Client: A tyrosine sits on a helix of my target, a rhodanese-like protein from Desulfurobacteriaceae, with both hydrophobic and polar neighbours. What suits that surface?

Target: MLKEKIMKMDIEFLASGGHKIGVDKFIELWKSGKAIMLDVRFKEEVNLCSFNFGINIPLDQLPQNLDKIPKDKLVATFCPEKIRATLAYAYLISEGFENVKILATSAADLADKIRPGLIRKLKESDR

Starting nanobody: QVQLVESGGGLVQAGGSLRLSCAASGYTDSIFIYGWFRQAPGKEREGVAAMLVMFGKTLYADSVKGRFTISRDKGKNTVYLQMDSLKPEDTATYYCAALTVDEDGNVSAHWGQGTQVTVSS

Modelled complex:
């Protein structure tokens, strides 16, 4: 099937949403060390509000920084409006990354998931 | 609401060249990928070339690499397929395609009507 380049990707697959991951599933994988966020917002946006689920590579710098992206974890691309995240997804697929999805969330929904409950669970792992 | 109109198809001798054009109109700012596909009678439609609009990254099918070139006019929302060293097996209907993305991250595909390319021996 289409496992290589974007032009060989099934257009029906892209339209189906199979390239997306929800916030709850992402957090589950992130907590287990199986996923990171690739935040493609501008550095200025991240300086005002950082989510710290992975790495920040602004979209226009992505081609020069592919070596910073792990290939042994799920890479979930993120931006608030999803447009930049979709472009990053397409670019990574075209460069041969296979374990990539678009994080299907708003910034508000993401922030809601990092309430004190998550922090308490992270502190429990210090045992 | 993206419309794609192809032009430039025709009859050409083997070894010759053609340039296909695809004019995009409507909500073209949402286009993030352009592609050229082809379908010969009795065969499945196949991807020929694609361009990621941001970065200008181009991709080609192995059968056309080195002979075909996808390009875009920055200001005119027009994508081209330069086809050189044409072979009889390049005979097909060629389609322009575009992928758009909305603010919810939904991807939609848009297709032109196609233009015939016939390469005679």
């Amino acid at each position: 099937m289409l496992k290589e380049k974007i032009m060989k990707m099934d257009i029906e697959f892209l339209a189906s949403g199979g390239h997306k991951i929800g916030v709850d599933k992402f957090i589950e994988l992130w907590k287990s060390g199986k996923a990171i966020m690739l935040d493609v917002r501008f550095k200025e946006e991240v300086n005002l509000c950082s989510f710290n689920f992975g790495i920040n590579i602004p979209l226009d710098q992505l081609p020069q920084n592919l070596d910073k992206i792990p290939k042994d974890k799920l890479v979930a691309t993120f931006c608030p409006e999803k447009i930049r995240a979709t472009l990053a997804y397409a670019y990574l697929i075209s460069e041969g990354f296979e374990n990539v999805k678009i994080l299907a969330t708003s910034a508000a929904d993401l922030a809601d998931k990092i309430r004190p409950g998550l922090i308490r669970k992270l502190k429990e792992s210090d045992r | 609401q993206v419309q794609l109109v192809e032009s430039g198809g025709g009859l050409v001798q083997a070894g010759g060249s053609l340039r296909l054009s695809c004019a995009a109109s409507g909500y073209t700012d949402s286009i993030f990928i352009y592609g050229w596909f082809r379908q010969a009678p009795g065969k499945e439609r196949e991807g020929v070339a694609a361009m990621l609009v941001m970065f200008g990254k181009t991709l080609y099918a192995d059968s056309v690499k080195g002979r075909f070139t996808i390009s875009r006019d920055k200001g005119k929302n027009t994508v081209y397929l330069q086809m050189d060293s044409l072979k009889p097996e390049d005979t097909a209907t060629y389609y322009c395609a575009a992928l758009t993305v909305d603010e919810d991250g939904n991807v939609s595909a848009h297709w032109g009507q196609g233009t015939q390319v016939t390469v005679s021996s």

Consultant: That is Tyr91, numbering each chain sequentially rather than by an antibody scheme. Every structure and outcome here is a computational prediction, with no binding measurements behind it.

Client: Take the nanobody mutant F55L/K57R. In CDR2, Phe55 touches the target's Leu59, Asp60, Pro63 and Tyr91, while Lys57 lies against Tyr91 and Ser94 and forms a salt bridge with Glu95.

Consultant: Predicted affinity falls sharply, and no reliable binding arrangement emerges. Either substitution could be responsible.

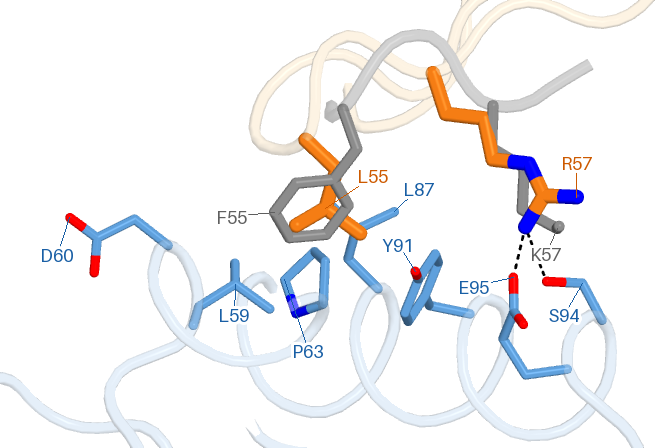
F55L/K57R near the target's Pro63, Tyr91 and Glu95, with old side chains gray, new ones orange and target residues blue. The close-ups each come from a single predicted structure, whose polar contacts are dashed; only those that persist from model to model count as bonds in the text.

Client: What about G105Q? This CDR3 glycine only grazes the target's Lys20, Lys82 and Thr86.

Consultant: Computed binding is essentially unchanged. Gln105 meets the target's Ile102 and Ala104, and backbone hydrogen bonds form with its His19 and Lys20. Contacts with its Leu87 and Ile11 are lost elsewhere, perhaps cancelling the gains.

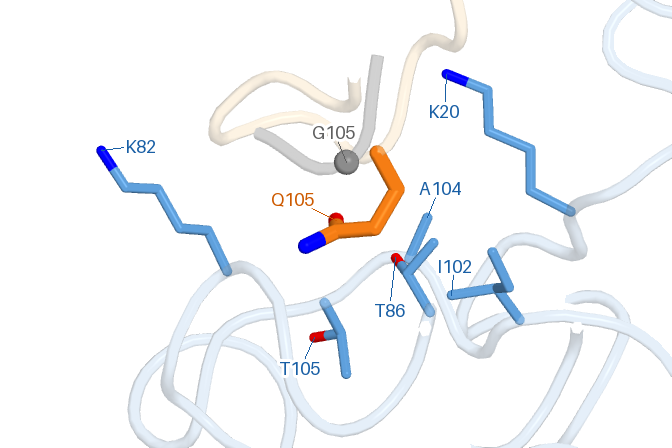
G105Q beside the target's Lys20, Lys82, Ile102 and Ala104.

Client: And K57G, removing the side chain that reaches the target's Tyr91, Ser94 and Glu95?

Consultant: It is predicted to destabilize the complex severely, leaving no dependable pose. Lysine probably contributes twice, through its hydrocarbon stem against the ring and its charge against the glutamate.

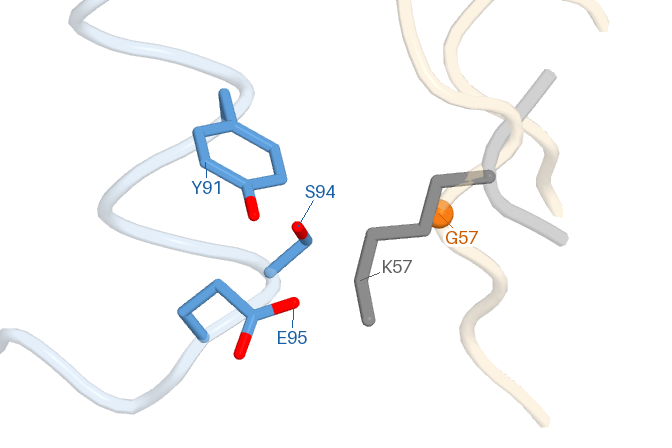
K57G with the target's Tyr91, Ser94 and Glu95.

Client: In CDR2, Leu52 rests on the target's Ile6, Ala90, Tyr91 and Ser94. How does L52K fare?

Consultant: The modelled interface deteriorates badly, and the nanobody's placement becomes uncertain. Burying a charge on this largely nonpolar patch is likely to be costly.

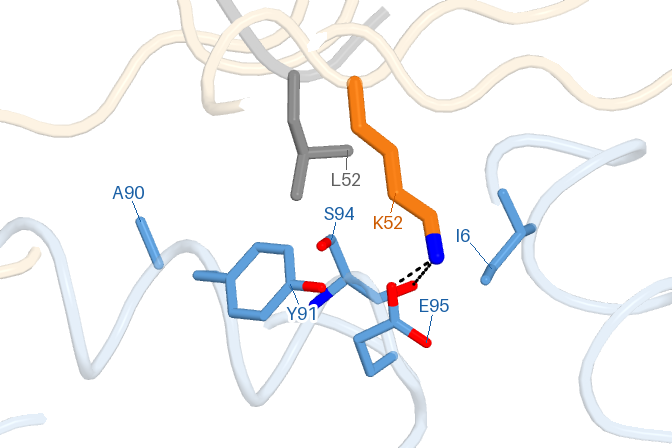
L52K amid the target's Ile6, Ala90, Tyr91 and Ser94.

Client: I33A shortens a CDR1 residue that touches the target's Ile6.

Consultant: Computed binding goes down. Ala33 makes no consistent contact, and the nanobody's Leu52 loses the target's Ser94. New CDR3 contacts with the target's His19 and Lys82 apparently cannot make up for the missing bulk.

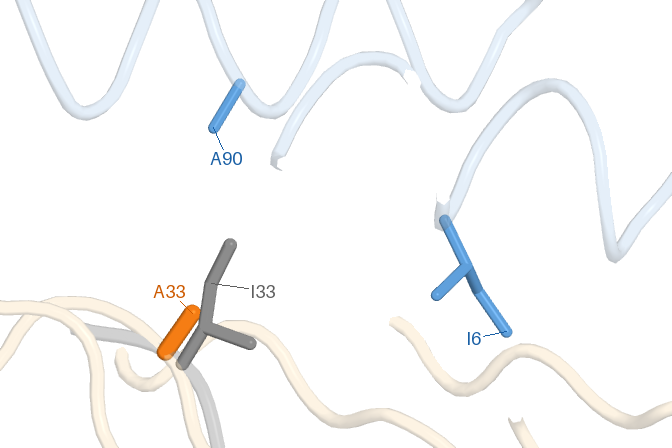
I33A near the target's Ile6 and Ala90.

Client: Then I33V/E103Y? Ile33 has that same contact, and CDR3's Glu103 just brushes the target's Glu81 and Ile83.

Consultant: Predicted affinity rises, making this the running best. Val33 only skims the target's Met9, while Tyr103 settles against Glu81 and Ile83. Replacing an acid near another acid with a ring could help, but the two effects cannot be separated.

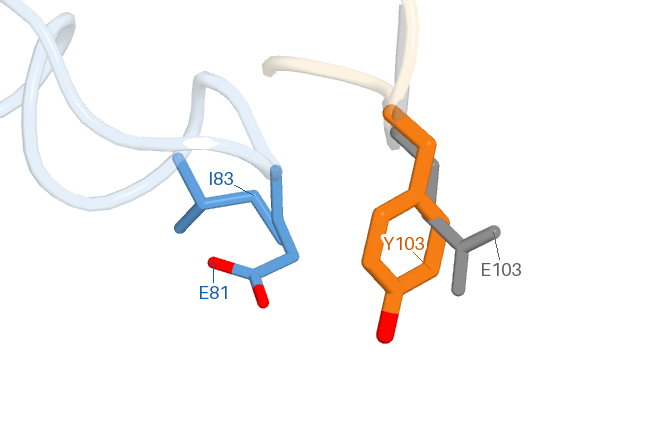
E103Y next to the target's Glu81 and Ile83.

Client: On that background, consider L52I. Leu52 now touches the target's Ala90, Tyr91 and Ser94.

Consultant: The modelled interface deteriorates. Ile52 keeps Ala90 and Ser94 but loses Tyr91, so branching close to the backbone may be the wrong shape for reaching the ring.

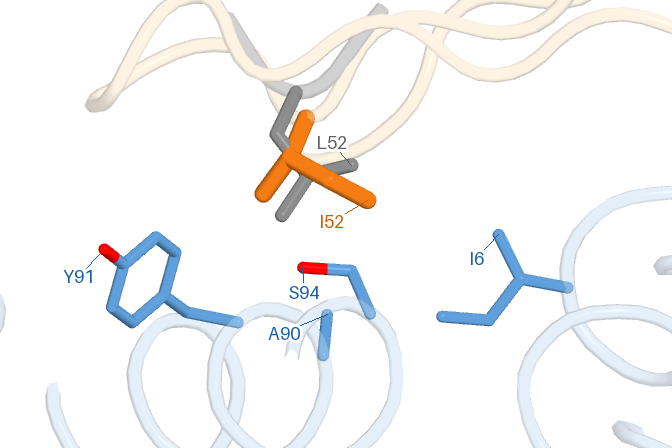
L52I facing the target's Ala90, Tyr91 and Ser94.

Client: CDR3's Leu99 leans on the target's Met9. What does L99H do?

Consultant: Computed binding goes down steeply. His99 makes only glancing contact with the target's Ile6, Met9 and Leu14, and the nanobody's Tyr103 comes away from Glu81. A flat, polar ring probably matches those greasy side chains poorly.

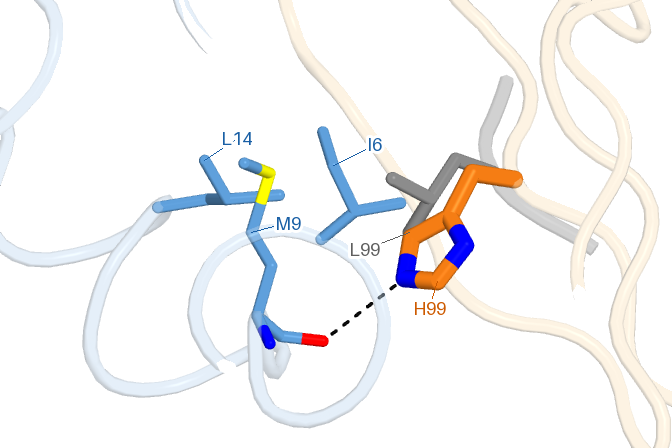
L99H among the target's Ile6, Met9 and Leu14.

Client: How about L52M/F55W? Leu52 covers the target's Ala90, Tyr91 and Ser94, and Phe55 its Leu59, Pro63 and Tyr91.

Consultant: Predicted affinity holds about level, so neither substitution is kept. Met52 retains Ala90 and Tyr91, and Trp55 adds the target's Leu87. However, the nanobody's Phe32 loses the target's Thr86, and its Asn106 loses a hydrogen bond to Lys20. The extra bulk seems to trade some contacts for others.

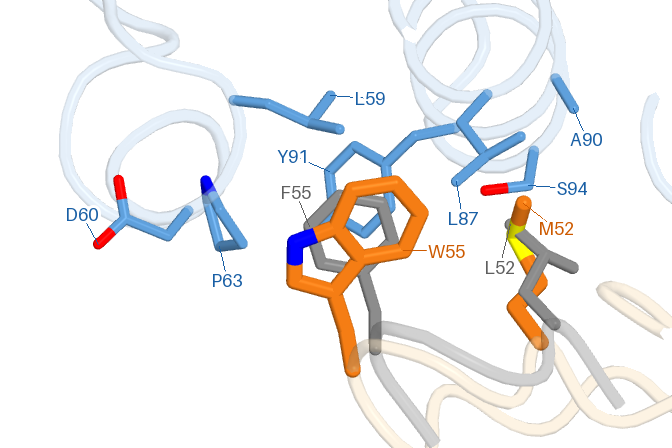
L52M/F55W against the target's Pro63, Leu87, Ala90 and Tyr91.

Client: Suppose F55L comes alone, replacing the ring that lies on the target's Leu59, Pro63 and Tyr91.

Consultant: That is predicted to stabilize the complex, and it joins I33V/E103Y in the running best. Leu55 keeps Pro63 and Tyr91. Its neighbour Val53 now reaches the target's Leu87, and Met54 reaches Leu62 and Pro63, suggesting that leucine lets the loop sit closer. This also casts suspicion on K57R in the first mutant, although the background differs.

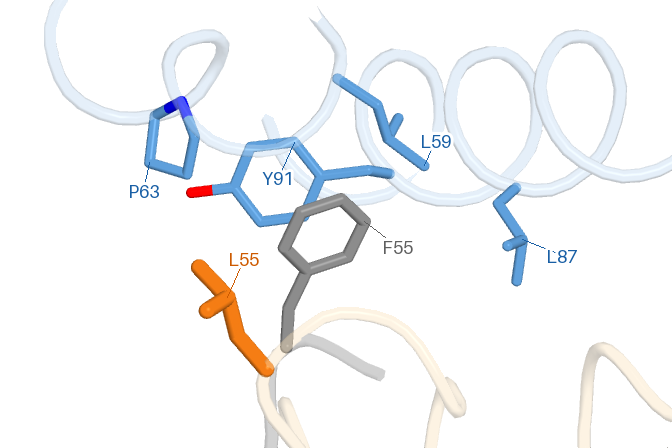
F55L by the target's Leu59, Pro63, Leu87 and Tyr91.

Client: Next is L52R/L99E. Leu52 contacts the target's Ala90 and Tyr91, and Leu99 its Met9.

Consultant: Predicted affinity falls a long way, with no trustworthy pose. Both substitutions put charges on nonpolar surfaces, and either might be enough.

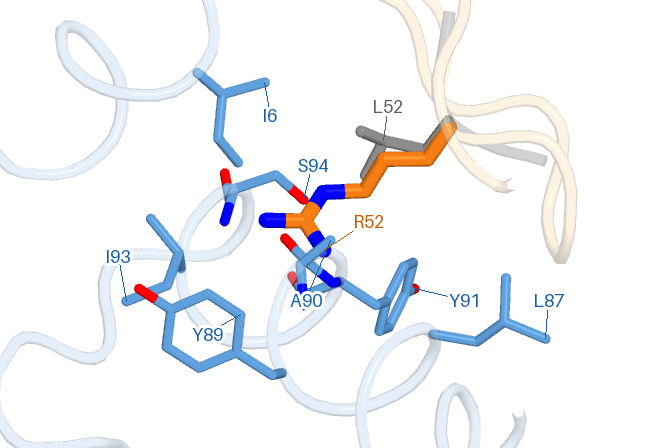
L52R, laid onto the earlier design's pose, near the target's Ala90, Tyr91 and Ser94.

Client: And L52N/D104E? Leu52 has those same partners, while CDR3's Asp104 hardly meets the target's Lys20, Lys82 and Ala104.

Consultant: Computed binding goes down drastically, and the complex has no well-defined arrangement. A polar residue at 52 is the likelier cause, given L52K, but D104E cannot be cleared.

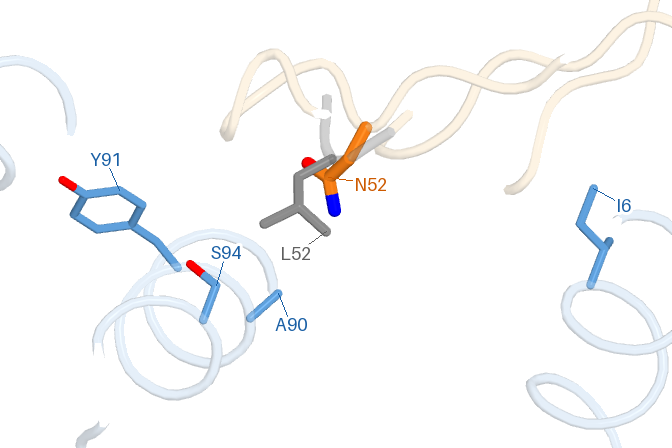
L52N with the target's Ile6, Ala90, Tyr91 and Ser94.

Client: In the running best, Tyr103 makes a backbone hydrogen bond with the target's Lys82. What happens with Y103K?

Consultant: Predicted affinity falls. That bond survives, but the nanobody's Val53 and Met54 lose their recently gained contacts. A positive charge may sit poorly beside Lys82, though the local contacts do not explain the shift in CDR2.

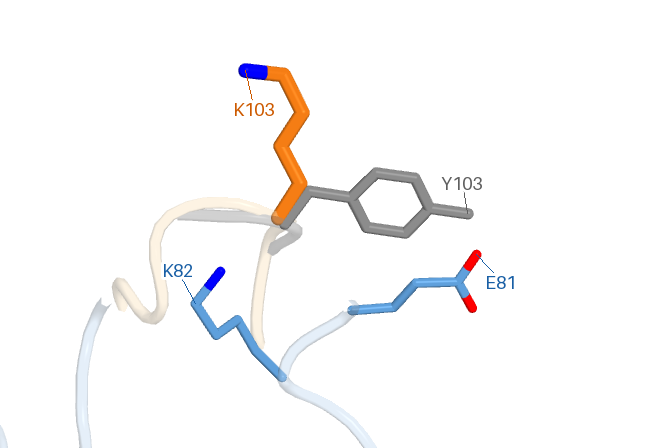
Y103K alongside the target's Glu81 and Lys82.

Client: What of M54L/V107M? Met54 spans the target's Leu59, Leu62, Pro63, Leu87 and Tyr91, and CDR3's Val107 touches its Leu14 and His19.

Consultant: The pair is predicted to destabilize the complex greatly, and no convincing pose remains. Both substitutions are hydrophobic, so shape is the likely problem, at one position or both.

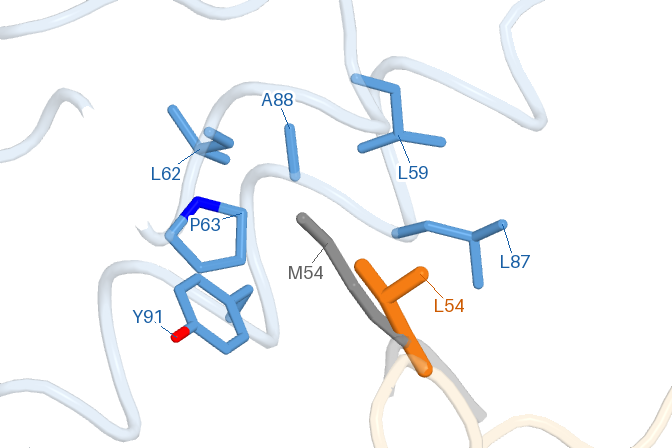
M54L surrounded by the target's Leu59, Leu62, Pro63, Leu87 and Tyr91.

Client: L55I swaps in an isomer where Leu55 meets the target's Pro63 and Tyr91.

Consultant: The modelled interface deteriorates dramatically. Ile55 keeps Tyr91 but exchanges Pro63 for the target's Leu59, and the nanobody's Val53 and Met54 again lose their added contacts. Branching beside the backbone may prevent the loop's close fit.

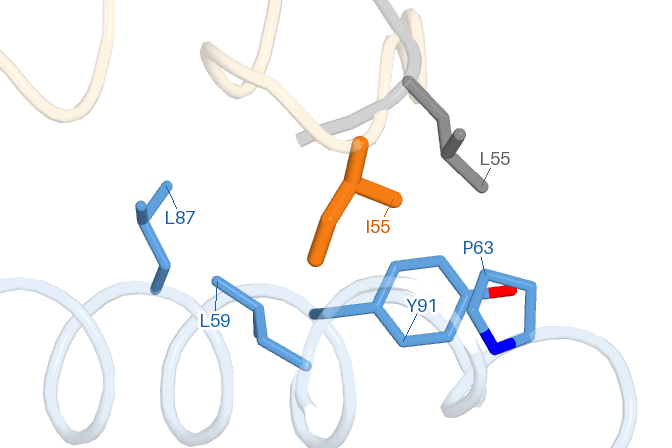
L55I near the target's Leu59, Pro63, Leu87 and Tyr91.

Client: Which design comes out on top?

Consultant: I33V/F55L/E103Y. Its predicted affinity rises above the starting nanobody's, and its modelled interface carries moderate confidence.

Final nanobody: QVQLVESGGGLVQAGGSLRLSCAASGYTDSIFVYGWFRQAPGKEREGVAAMLVMLGKTLYADSVKGRFTISRDKGKNTVYLQMDSLKPEDTATYYCAALTVDYDGNVSAHWGQGTQVTVSS

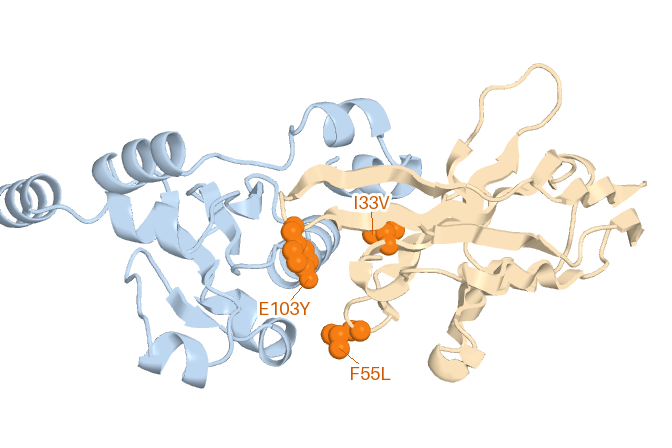
The whole final complex, with the target pale blue, the nanobody pale orange and the side chains that differ from the start as orange spheres.

Client: So what does this target want from a binder?

Consultant: The predictions favor a closely fitted, hydrophobic CDR2 around the target's Tyr91. That means leucine at nanobody positions 52 and 55, Met54 reaching toward the target's Leu62 and Leu87, and Lys57 pairing with its Glu95. Methionine at 52 with tryptophan at 55 is tolerated without gain.

Elsewhere they favor Leu99 against the target's Met9, Val107 left in place by its Leu14, and Val33 together with Tyr103, which does better than lysine near the target's Lys82.

Avoid charged or polar residues at 52 and 99, alanine at 33, glycine at 57, and isoleucine at 52 or 55. On this surface, the shape of a hydrophobic side chain appears to matter as much as its chemistry.